A binder at this site on subunit F of a bacterial V-type ATP synthase has to cover greasy surface without stranding the polar groups around it. Helices present leucine side chains that favor burial, but nearby lie charged residues and backbone groups that need new partners if they lose their water. All structures and binding changes here are computed by a prediction model, not measured.

Target sequence (possibly a single domain): MKMRVVGDKLSLQLYQLAGISGESPEEADEIVAAIDRFTAEPEVGVVLVTSSRVSKIGGRFNSYLERKKLPVVLQIPDFYDKQGGTDKIRKYLQKTLGIRM

Starting nanobody: QVQLVESGGGLVQAGDSLRLSCAASGLVSGILVMGWFRQAPGREREFVASINVYSGRTYGTDSVKGRFAISRDNAKNTMYLQMNSLKPEDTAVYYCAALVLLSNGRLELYWGQGTQVTVSS

Here is the predicted structure of the unmutated complex.
């Protein structure tokens, strides 16, 4: 199962270092297009969308939250905004990067 | 603080090889991952490759797969990017990056100044 990220540029770079592919579109239509492409990919189980990108598409994000099948689309905080904001994803990155605390 | 210094860039012909180095200094004990990004003129900085400091696991973007290899000398805190079969589209400034766990528990991303790689046809 693969993960994809749609996020701000800084968050994307951090996820890329950990081996998670994604895009950093700026405009609302591009953000929706990226999420749609990733949800259509075989083997993708999770699409992460950071808060700064969710806010740009506003209510258009609601349809993704209502999905009843894989992939799951999740809103997460921008990584640098709060280091502990999305504890599960942060812990995943720390574990993937070798932090055993 | 962590300081990152790239070296090994230059002007080469298509098909040539180059080896980039990134030496890390300062408070290096917190480095978790080192990697390379590149930025061609007029384009956004893009991920190239990374290496996990503890496991040695590597990742690389598809466009360089099979041509570039990342490695690290733990004793010297130096990361390398071996670039083979270079193409004109590999022309870019190559930036070293390091993801560091700080003493306050925060993760921080540090960048080098960049080294120019130019591949002529």
């Amino acid at each position: 199962m693969k993960m994809r990220v749609v996020g701000d540029k800084l968050s994307l770079q951090l996820y890329q270092l950990a081996g998670i592919s994604g895009e950093s579109p700026e405009e609302a239509d591009e953000i929706v297009a990226a999420i749609d492409r990733f949800t259509a990919e075989p083997e993708v189980g999770v699409v992460l969308v950071t808060s700064s990108r969710v806010s740009k598409i506003g209510g258009r994000f609601n349809s993704y939250l209502e999905r009843k099948k894989l992939p799951v689309v999740l809103q997460i905080p921008d990584f640098y905004d709060k280091q502990g904001g999305t504890d599960k994803i942060r812990k995943y990155l720390q574990k993937t990067l070798g932090i055993r605390m | 603080q962590v300081q990152l210094v790239e070296s090994g860039g230059g002007l080469v012909q298509a098909g040539d090889s180059l080896r980039l180095s990134c030496a890390a200094s300062g408070l290096v004990s917190g480095i978790l991952v080192m990697g390379w990004f590149r930025q061609a003129p007029g384009r956004e900085r893009e991920f190239v490759a990374s290496i996990n400091v503890y496991s040695g696991r590597t990742y690389g973007t598809d466009s360089v797969k099979g041509r570039f290899a990342i490695s690290r000398d733990n004793a010297k805190n130096t990361m390398y990017l071996q670039m083979n079969s270079l193409k004109p589209e590999d022309t870019a400034v190559y930036y070293c990056a390091a993801l560091v766990l700080l003493s306050n528990g925060r993760l921080e991303l540090y960048w080098g100044q960049g080294t120019q790689v130019t591949v002529s046809s």

Residues are numbered sequentially along each chain, without an antibody numbering scheme.

At the start, the nanobody's Val33, Phe37, Phe47 and Ser50 surround target Leu17. Its Leu32 lies against target Leu97 and Ile99, and its Glu44 forms a salt bridge with target Lys9. Each trial modifies the best design so far and is compared with it.

## Trial 1: Positions 50 and 107

S50L/L107W is predicted to be very harmful, and the starting design stays. In CDR2, Ser50 hydrogen-bonds to the backbone of target Leu17, which a leucine side chain cannot do. In CDR3, tryptophan adds bulk where Leu107 meets target Phe79. The variant cannot be placed reliably, so either substitution could be responsible.

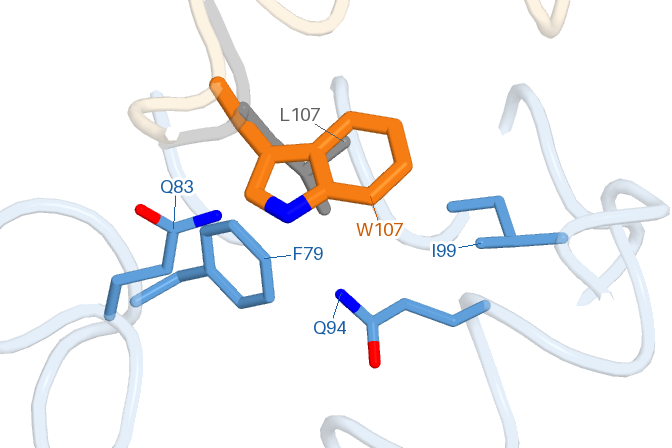
L107W overlaid on the earlier pose near target Phe79, Gln83, Gln94 and Ile99, with the old side chain gray, the new one orange and target residues blue. Each close-up shows one of several predicted models, with close polar atoms joined by dashes; the text follows the consensus of the predictions, so the two can differ.

## Trial 2: Positions 59 and 107

Y59D/L107M is also predicted to be very harmful. Tyr59 in CDR2 covers target Ala18 and Gly19, and aspartate replaces its ring with a charge that is costly to bury. Methionine keeps position 107 hydrophobic but makes it more flexible. With no trustworthy pose, the two effects cannot be separated.

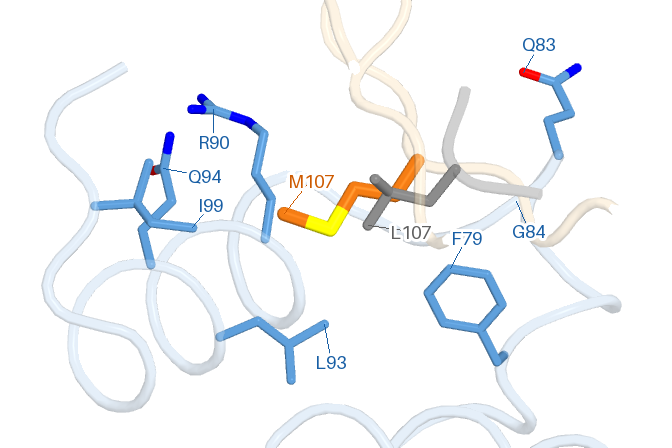
L107M with target Phe79, Arg90, Leu93 and neighboring residues.

## Trial 3: Positions 33 and 59

The prediction for V33I/Y59L is harmful. Val33 in CDR1 touches target Leu17 and Leu97, and isoleucine lengthens it by one carbon. Leucine at 59 is hydrophobic but lacks tyrosine's flat face. That loss may matter, although the pose is too uncertain to show it.

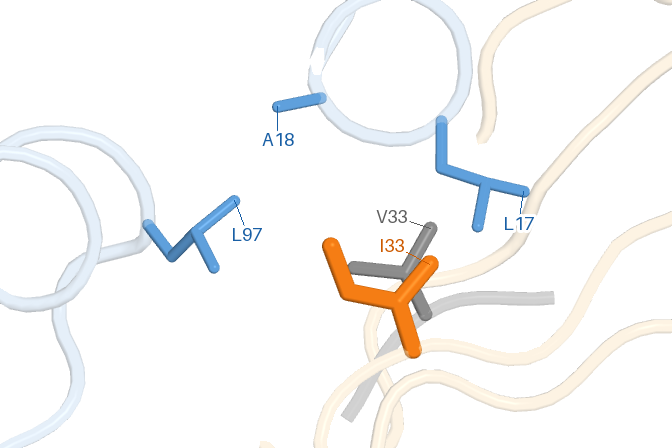
V33I beside target Leu17, Ala18 and Leu97.

## Trial 4: Positions 35 and 59

G35F/Y59I is predicted to be severely harmful. Gly35 in CDR1 just grazes target Leu17, and there may be no room for a phenyl ring in its place. Position 59 again loses its aromatic side chain. No dependable pose emerges to distinguish these explanations.

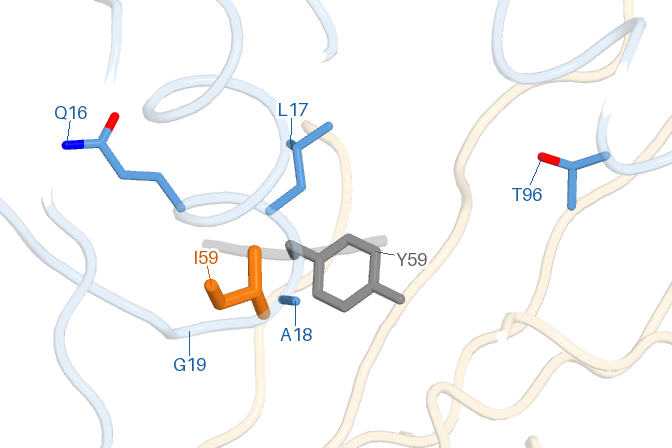
Y59I near target Gln16, Leu17, Ala18, Gly19 and Thr96.

## Trial 5: Positions 54 and 106

Y54D/R106G is predicted to be harmless, with about no change, and is not kept. Tyr54 in CDR2 brushes target Gly98, while Arg106 in CDR3 rests against target Gln83. Neither replacement holds a lasting contact, which suggests that these two large side chains contribute little in the starting design.

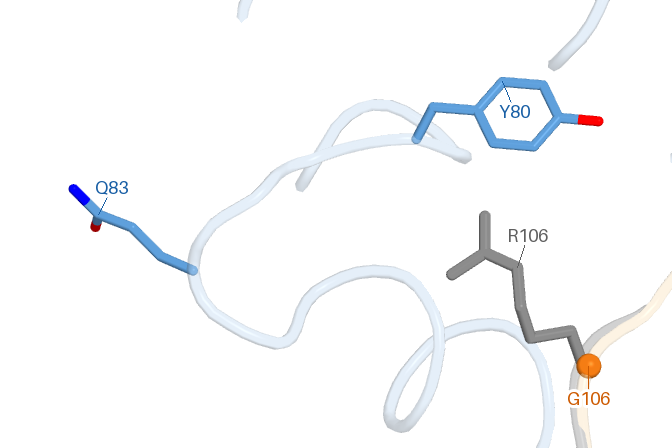
R106G near target Tyr80 and Gln83.

## Trial 6: Positions 35 and 101

For G35S/L101I, the predicted effect is very harmful. Binder Leu101 in CDR3 has no stable contact to lose, though a differently branched side chain could alter the loop. Even serine may crowd position 35 beside target Leu17. The variant has no reliable pose, so both ideas remain conjecture.

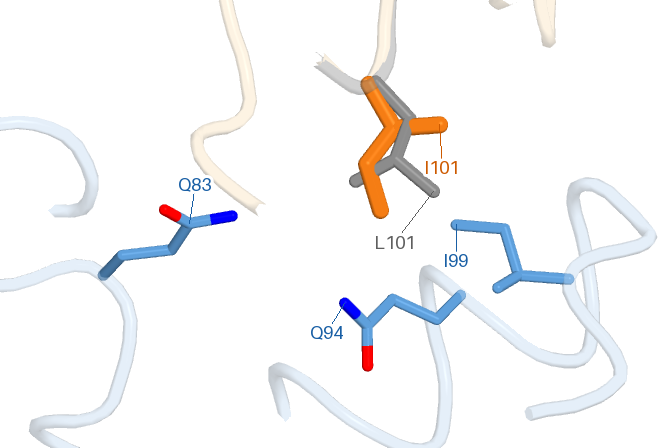
L101I overlaid on the earlier pose near target Gln83, Gln94 and Ile99.

## Trial 7: Positions 52 and 99

N52R/L99V is predicted to be helpful and becomes the best design so far. Asn52 in CDR2 hydrogen-bonds to the backbone of target Leu97. The longer arginine instead bonds to the backbone of target Ala18 and Thr96 while lying along Thr96 and Leu97. Its guanidinium group is well suited to exposed carbonyl oxygens.

In CDR3, Leu99 only skims target Leu14, Leu17 and Leu97, whereas the smaller valine nestles against Leu14 and Leu17. Binder Leu101 also gains contact with target Gln94. Either substitution, or both, may supply the gain.

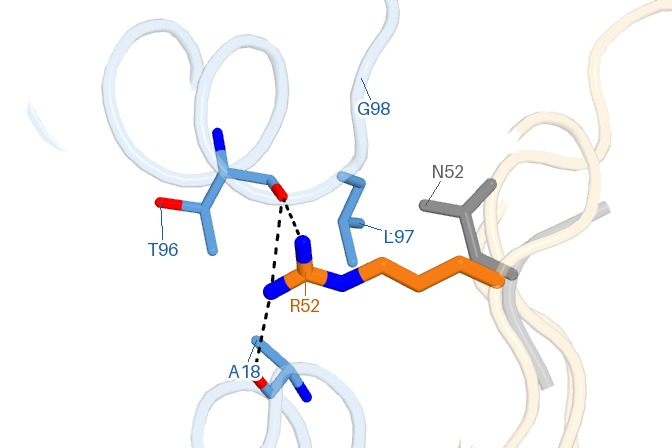
N52R among target Ala18, Thr96, Leu97 and Gly98.

## Trial 8: Positions 33 and 108

V33I/E108R is predicted to be helpful too, and both substitutions carry forward. Ile33 keeps valine's contact with target Leu17 and trades Leu97 for Ala18. In CDR3, Glu108 has no persistent partner, and arginine only brushes target Phe79.

The pose shifts. Binder Leu32 moves from target Leu97 to Met101, while Arg52 leaves target Thr96, bonds to the Leu97 backbone and touches Ile99. The benefit may come from this resettling. V33I also appears in trial 3, so that loss probably reflects Y59L or the different background.

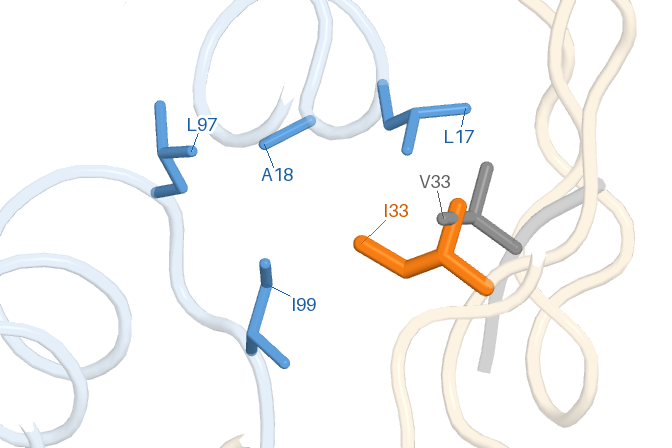
V33I with target Leu17, Ala18, Leu97 and Ile99.

## Trial 9: Positions 52 and 105

R52Y/G105L is predicted to be harmful and is dropped. Tyr52 bonds to the backbone of target Ala18 and touches Ala18 and Ile99, but gives up arginine's bond to Leu97. In CDR3, the backbone of Gly105 hydrogen-bonds to target Arg90, which leucine merely grazes. That bond may depend on a backbone shape that glycine adopts easily.

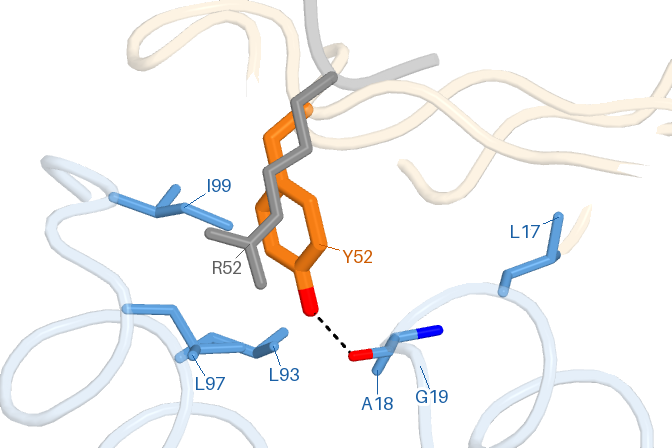
R52Y near target Ala18, Leu97, Ile99 and neighboring residues.

## Trial 10: Positions 52 and 109

R52Y/L109V likewise comes out as harmful in the prediction. Tyrosine again exchanges the bond to target Leu97 for one to Ala18, while Val109 in CDR3 retains leucine's contact with target Phe79. R52Y is common to this loss and the previous one, making it the likelier cause, though it is never tested alone.

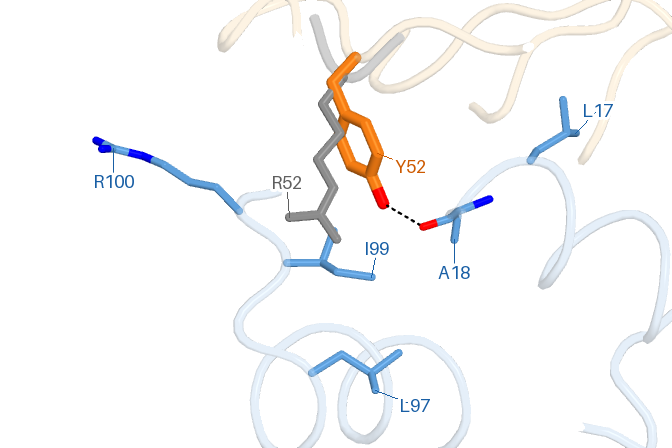
R52Y with target Leu17, Ala18, Leu97, Ile99 and Arg100.

## Trial 11: Positions 52 and 59

R52F/Y59S is predicted to be strongly harmful. Phe52 lies against target Ala18, Leu97 and Ile99, but its side chain cannot hydrogen-bond. Ser59 loses tyrosine's cover of target Ala18 and hardly reaches Gly19. A new contact between binder Phe37 and target Gln16 apparently cannot make up for these losses.

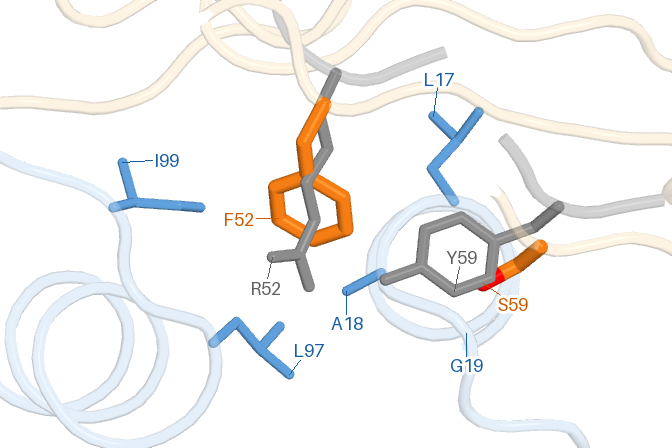
R52F/Y59S near target Leu17, Ala18, Gly19, Leu97 and Ile99.

## Trial 12: Positions 59 and 106

The prediction for Y59F/R106Y is harmless but no gain, so the best design so far stands. Phe59 covers target Ala18 and Gly19 as tyrosine does, suggesting that the ring matters more than the hydroxyl. Arg106 now only skims target Asp81 and Thr86, and tyrosine settles on Gly84 and Gly85 without evident benefit.

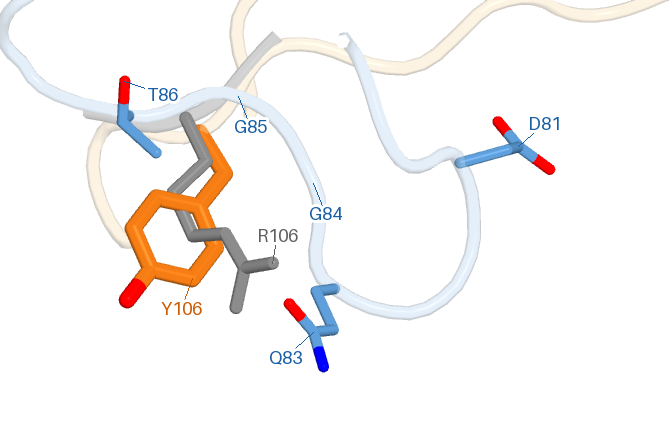
R106Y beside target Asp81, Gln83, Gly84, Gly85 and Thr86.

## Trial 13: Positions 32 and 33

L32D/I33E is predicted to be very harmful. These CDR1 residues face nonpolar partners: Leu32 meets target Met101, and Ile33 meets target Leu17 and Ala18. Burying two carboxylates there would probably cost much desolvation energy, although the variant gives no credible pose to inspect.

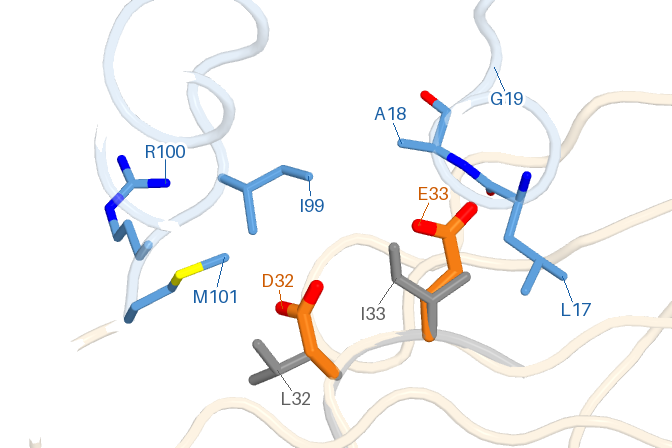
L32D/I33E overlaid on the earlier pose near target Leu17, Ala18, Ile99 and Met101.

## Trial 14: Positions 106 and 107

R106G/L107I is predicted to be helpful and becomes the best design so far. Leu107 touches target Phe79 and Arg90. Isoleucine, which branches closer to the backbone, keeps those contacts and adds Ile89 and Leu93. Gly106 exchanges arginine's marginal contacts for a light touch on target Gly85, and the backbone of binder Leu109 gains a hydrogen bond to target Asp81.

The fuller hydrophobic fit at 107 is a plausible cause, but glycine may also help by letting the loop adjust.

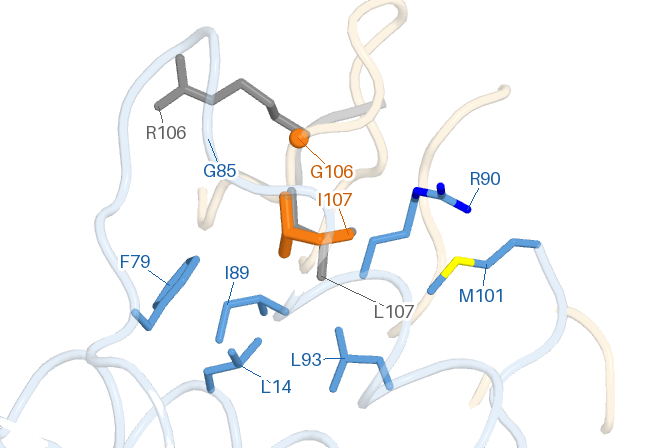
R106G/L107I with target Phe79, Gly85, Ile89, Arg90, Leu93 and neighboring residues.

## Trial 15: Positions 35 and 59

G35R/Y59F is predicted to be very harmful and is discarded. The nanobody moves to a different site. Arg35 bonds to the backbone of target Arg67, and Phe59 meets target Asn62, Leu65 and Glu66 instead of Ala18 and Gly19. Because Y59F is tolerated in trial 12, suspicion falls on arginine, which probably cannot fit where glycine sits beside target Leu17.

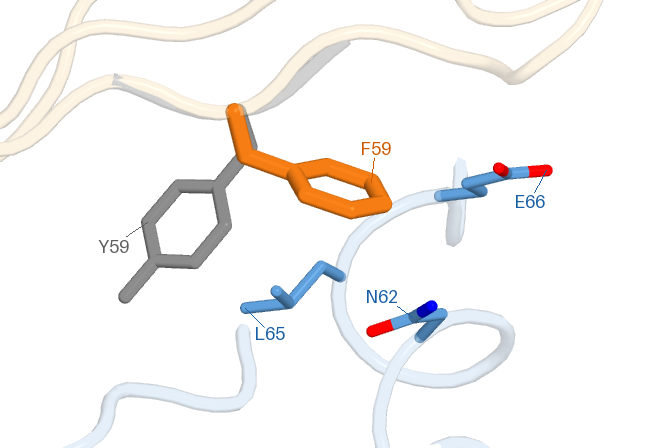
Y59F near target Asn62, Leu65 and Glu66, with the old binder overlaid on the new pose.

## Trial 16: Positions 99 and 108

The predicted effect of V99I/R108N is harmful, so neither is kept. Binder Ile99 touches target Leu14 and Leu17 just as valine does. Asn108 replaces arginine's faint contacts with target Phe79 and Asp81 by a hydrogen bond to Tyr80. However, binder Leu109 loses its backbone bond to Asp81, which may outweigh the new one.

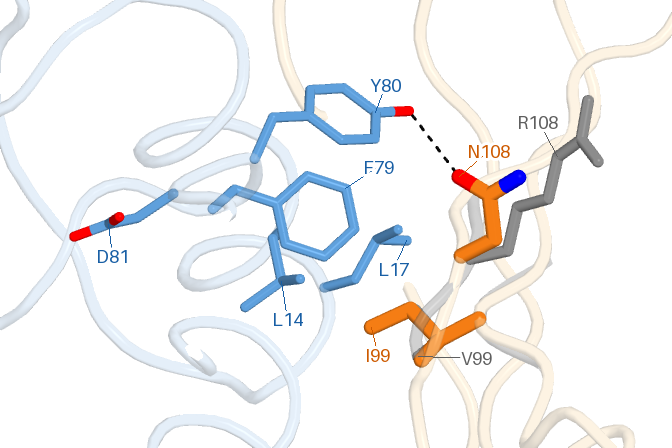
V99I/R108N with target Leu14, Leu17, Phe79, Tyr80 and Asp81.

## Trial 17: Positions 54 and 107

Y54Q/I107F is predicted to be harmful and is set aside. Tyr54 now leans on target Arg100, a contact that glutamine does not sustain. Phe107 keeps target Phe79, Arg90 and Leu93 but misses Ile89, and the bond from binder Leu109 to target Asp81 again disappears. The ring may fit this hollow less well than isoleucine, though the change at 54 could contribute.

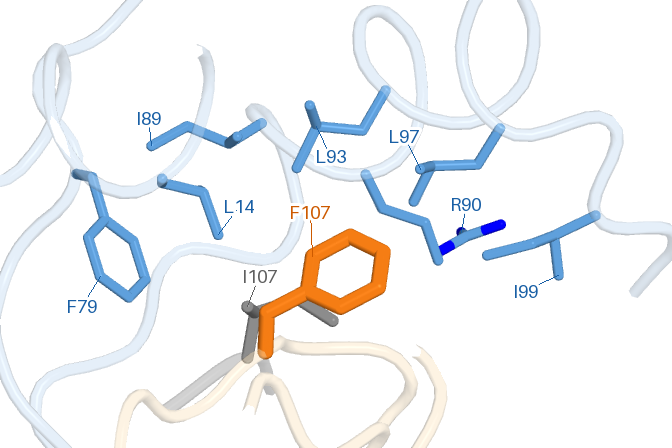
I107F among target Phe79, Ile89, Arg90, Leu93 and neighboring residues.

## What the target favors

The best design overall comes from trial 14 and carries V33I/N52R/L99V/R106G/L107I/E108R. It is predicted to bind far better than the starting nanobody, and its interface is modelled with confidence.

Final nanobody: QVQLVESGGGLVQAGDSLRLSCAASGLVSGILIMGWFRQAPGREREFVASIRVYSGRTYGTDSVKGRFAISRDNAKNTMYLQMNSLKPEDTAVYYCAAVVLLSNGGIRLYWGQGTQVTVSS

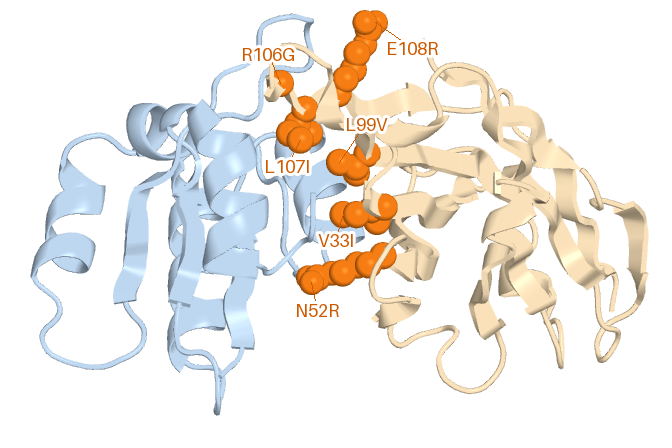
The final complex, with the target pale blue, the binder pale orange and side chains that differ from the start as orange spheres.

The predictions favor a close hydrophobic fit around target Leu17, supplied by the binder's Ile33, Phe37, Phe47, Ala97 and Val99, with glycine left at 35. A second patch, formed by target Phe79, Ile89, Arg90 and Leu93, suits a compact branched side chain such as Ile107. Binder Leu32 covers target Ile99 and Met101, and position 59 appears to need an aromatic ring over target Ala18 and Gly19.

The favored polar contacts mostly involve backbone. Binder Ser50 bonds to the main chain of target Leu17, and Arg52 links those of Ala18 and Leu97. The binder's own backbone at Gly105 and Leu109 engages target Arg90 and Asp81. Binder Glu44 retains its salt bridge to target Lys9, though no trial tests it, and position 106 accepts varied side chains.

Since all substitutions come in pairs, single-position preferences remain inferences. With that limit, the predictions argue against acidic residues at 32 and 33, any side chain at 35, aromatic rings at 52 or 107, loss of the ring at 59, and changes that disturb the backbone hydrogen bonds of CDR3.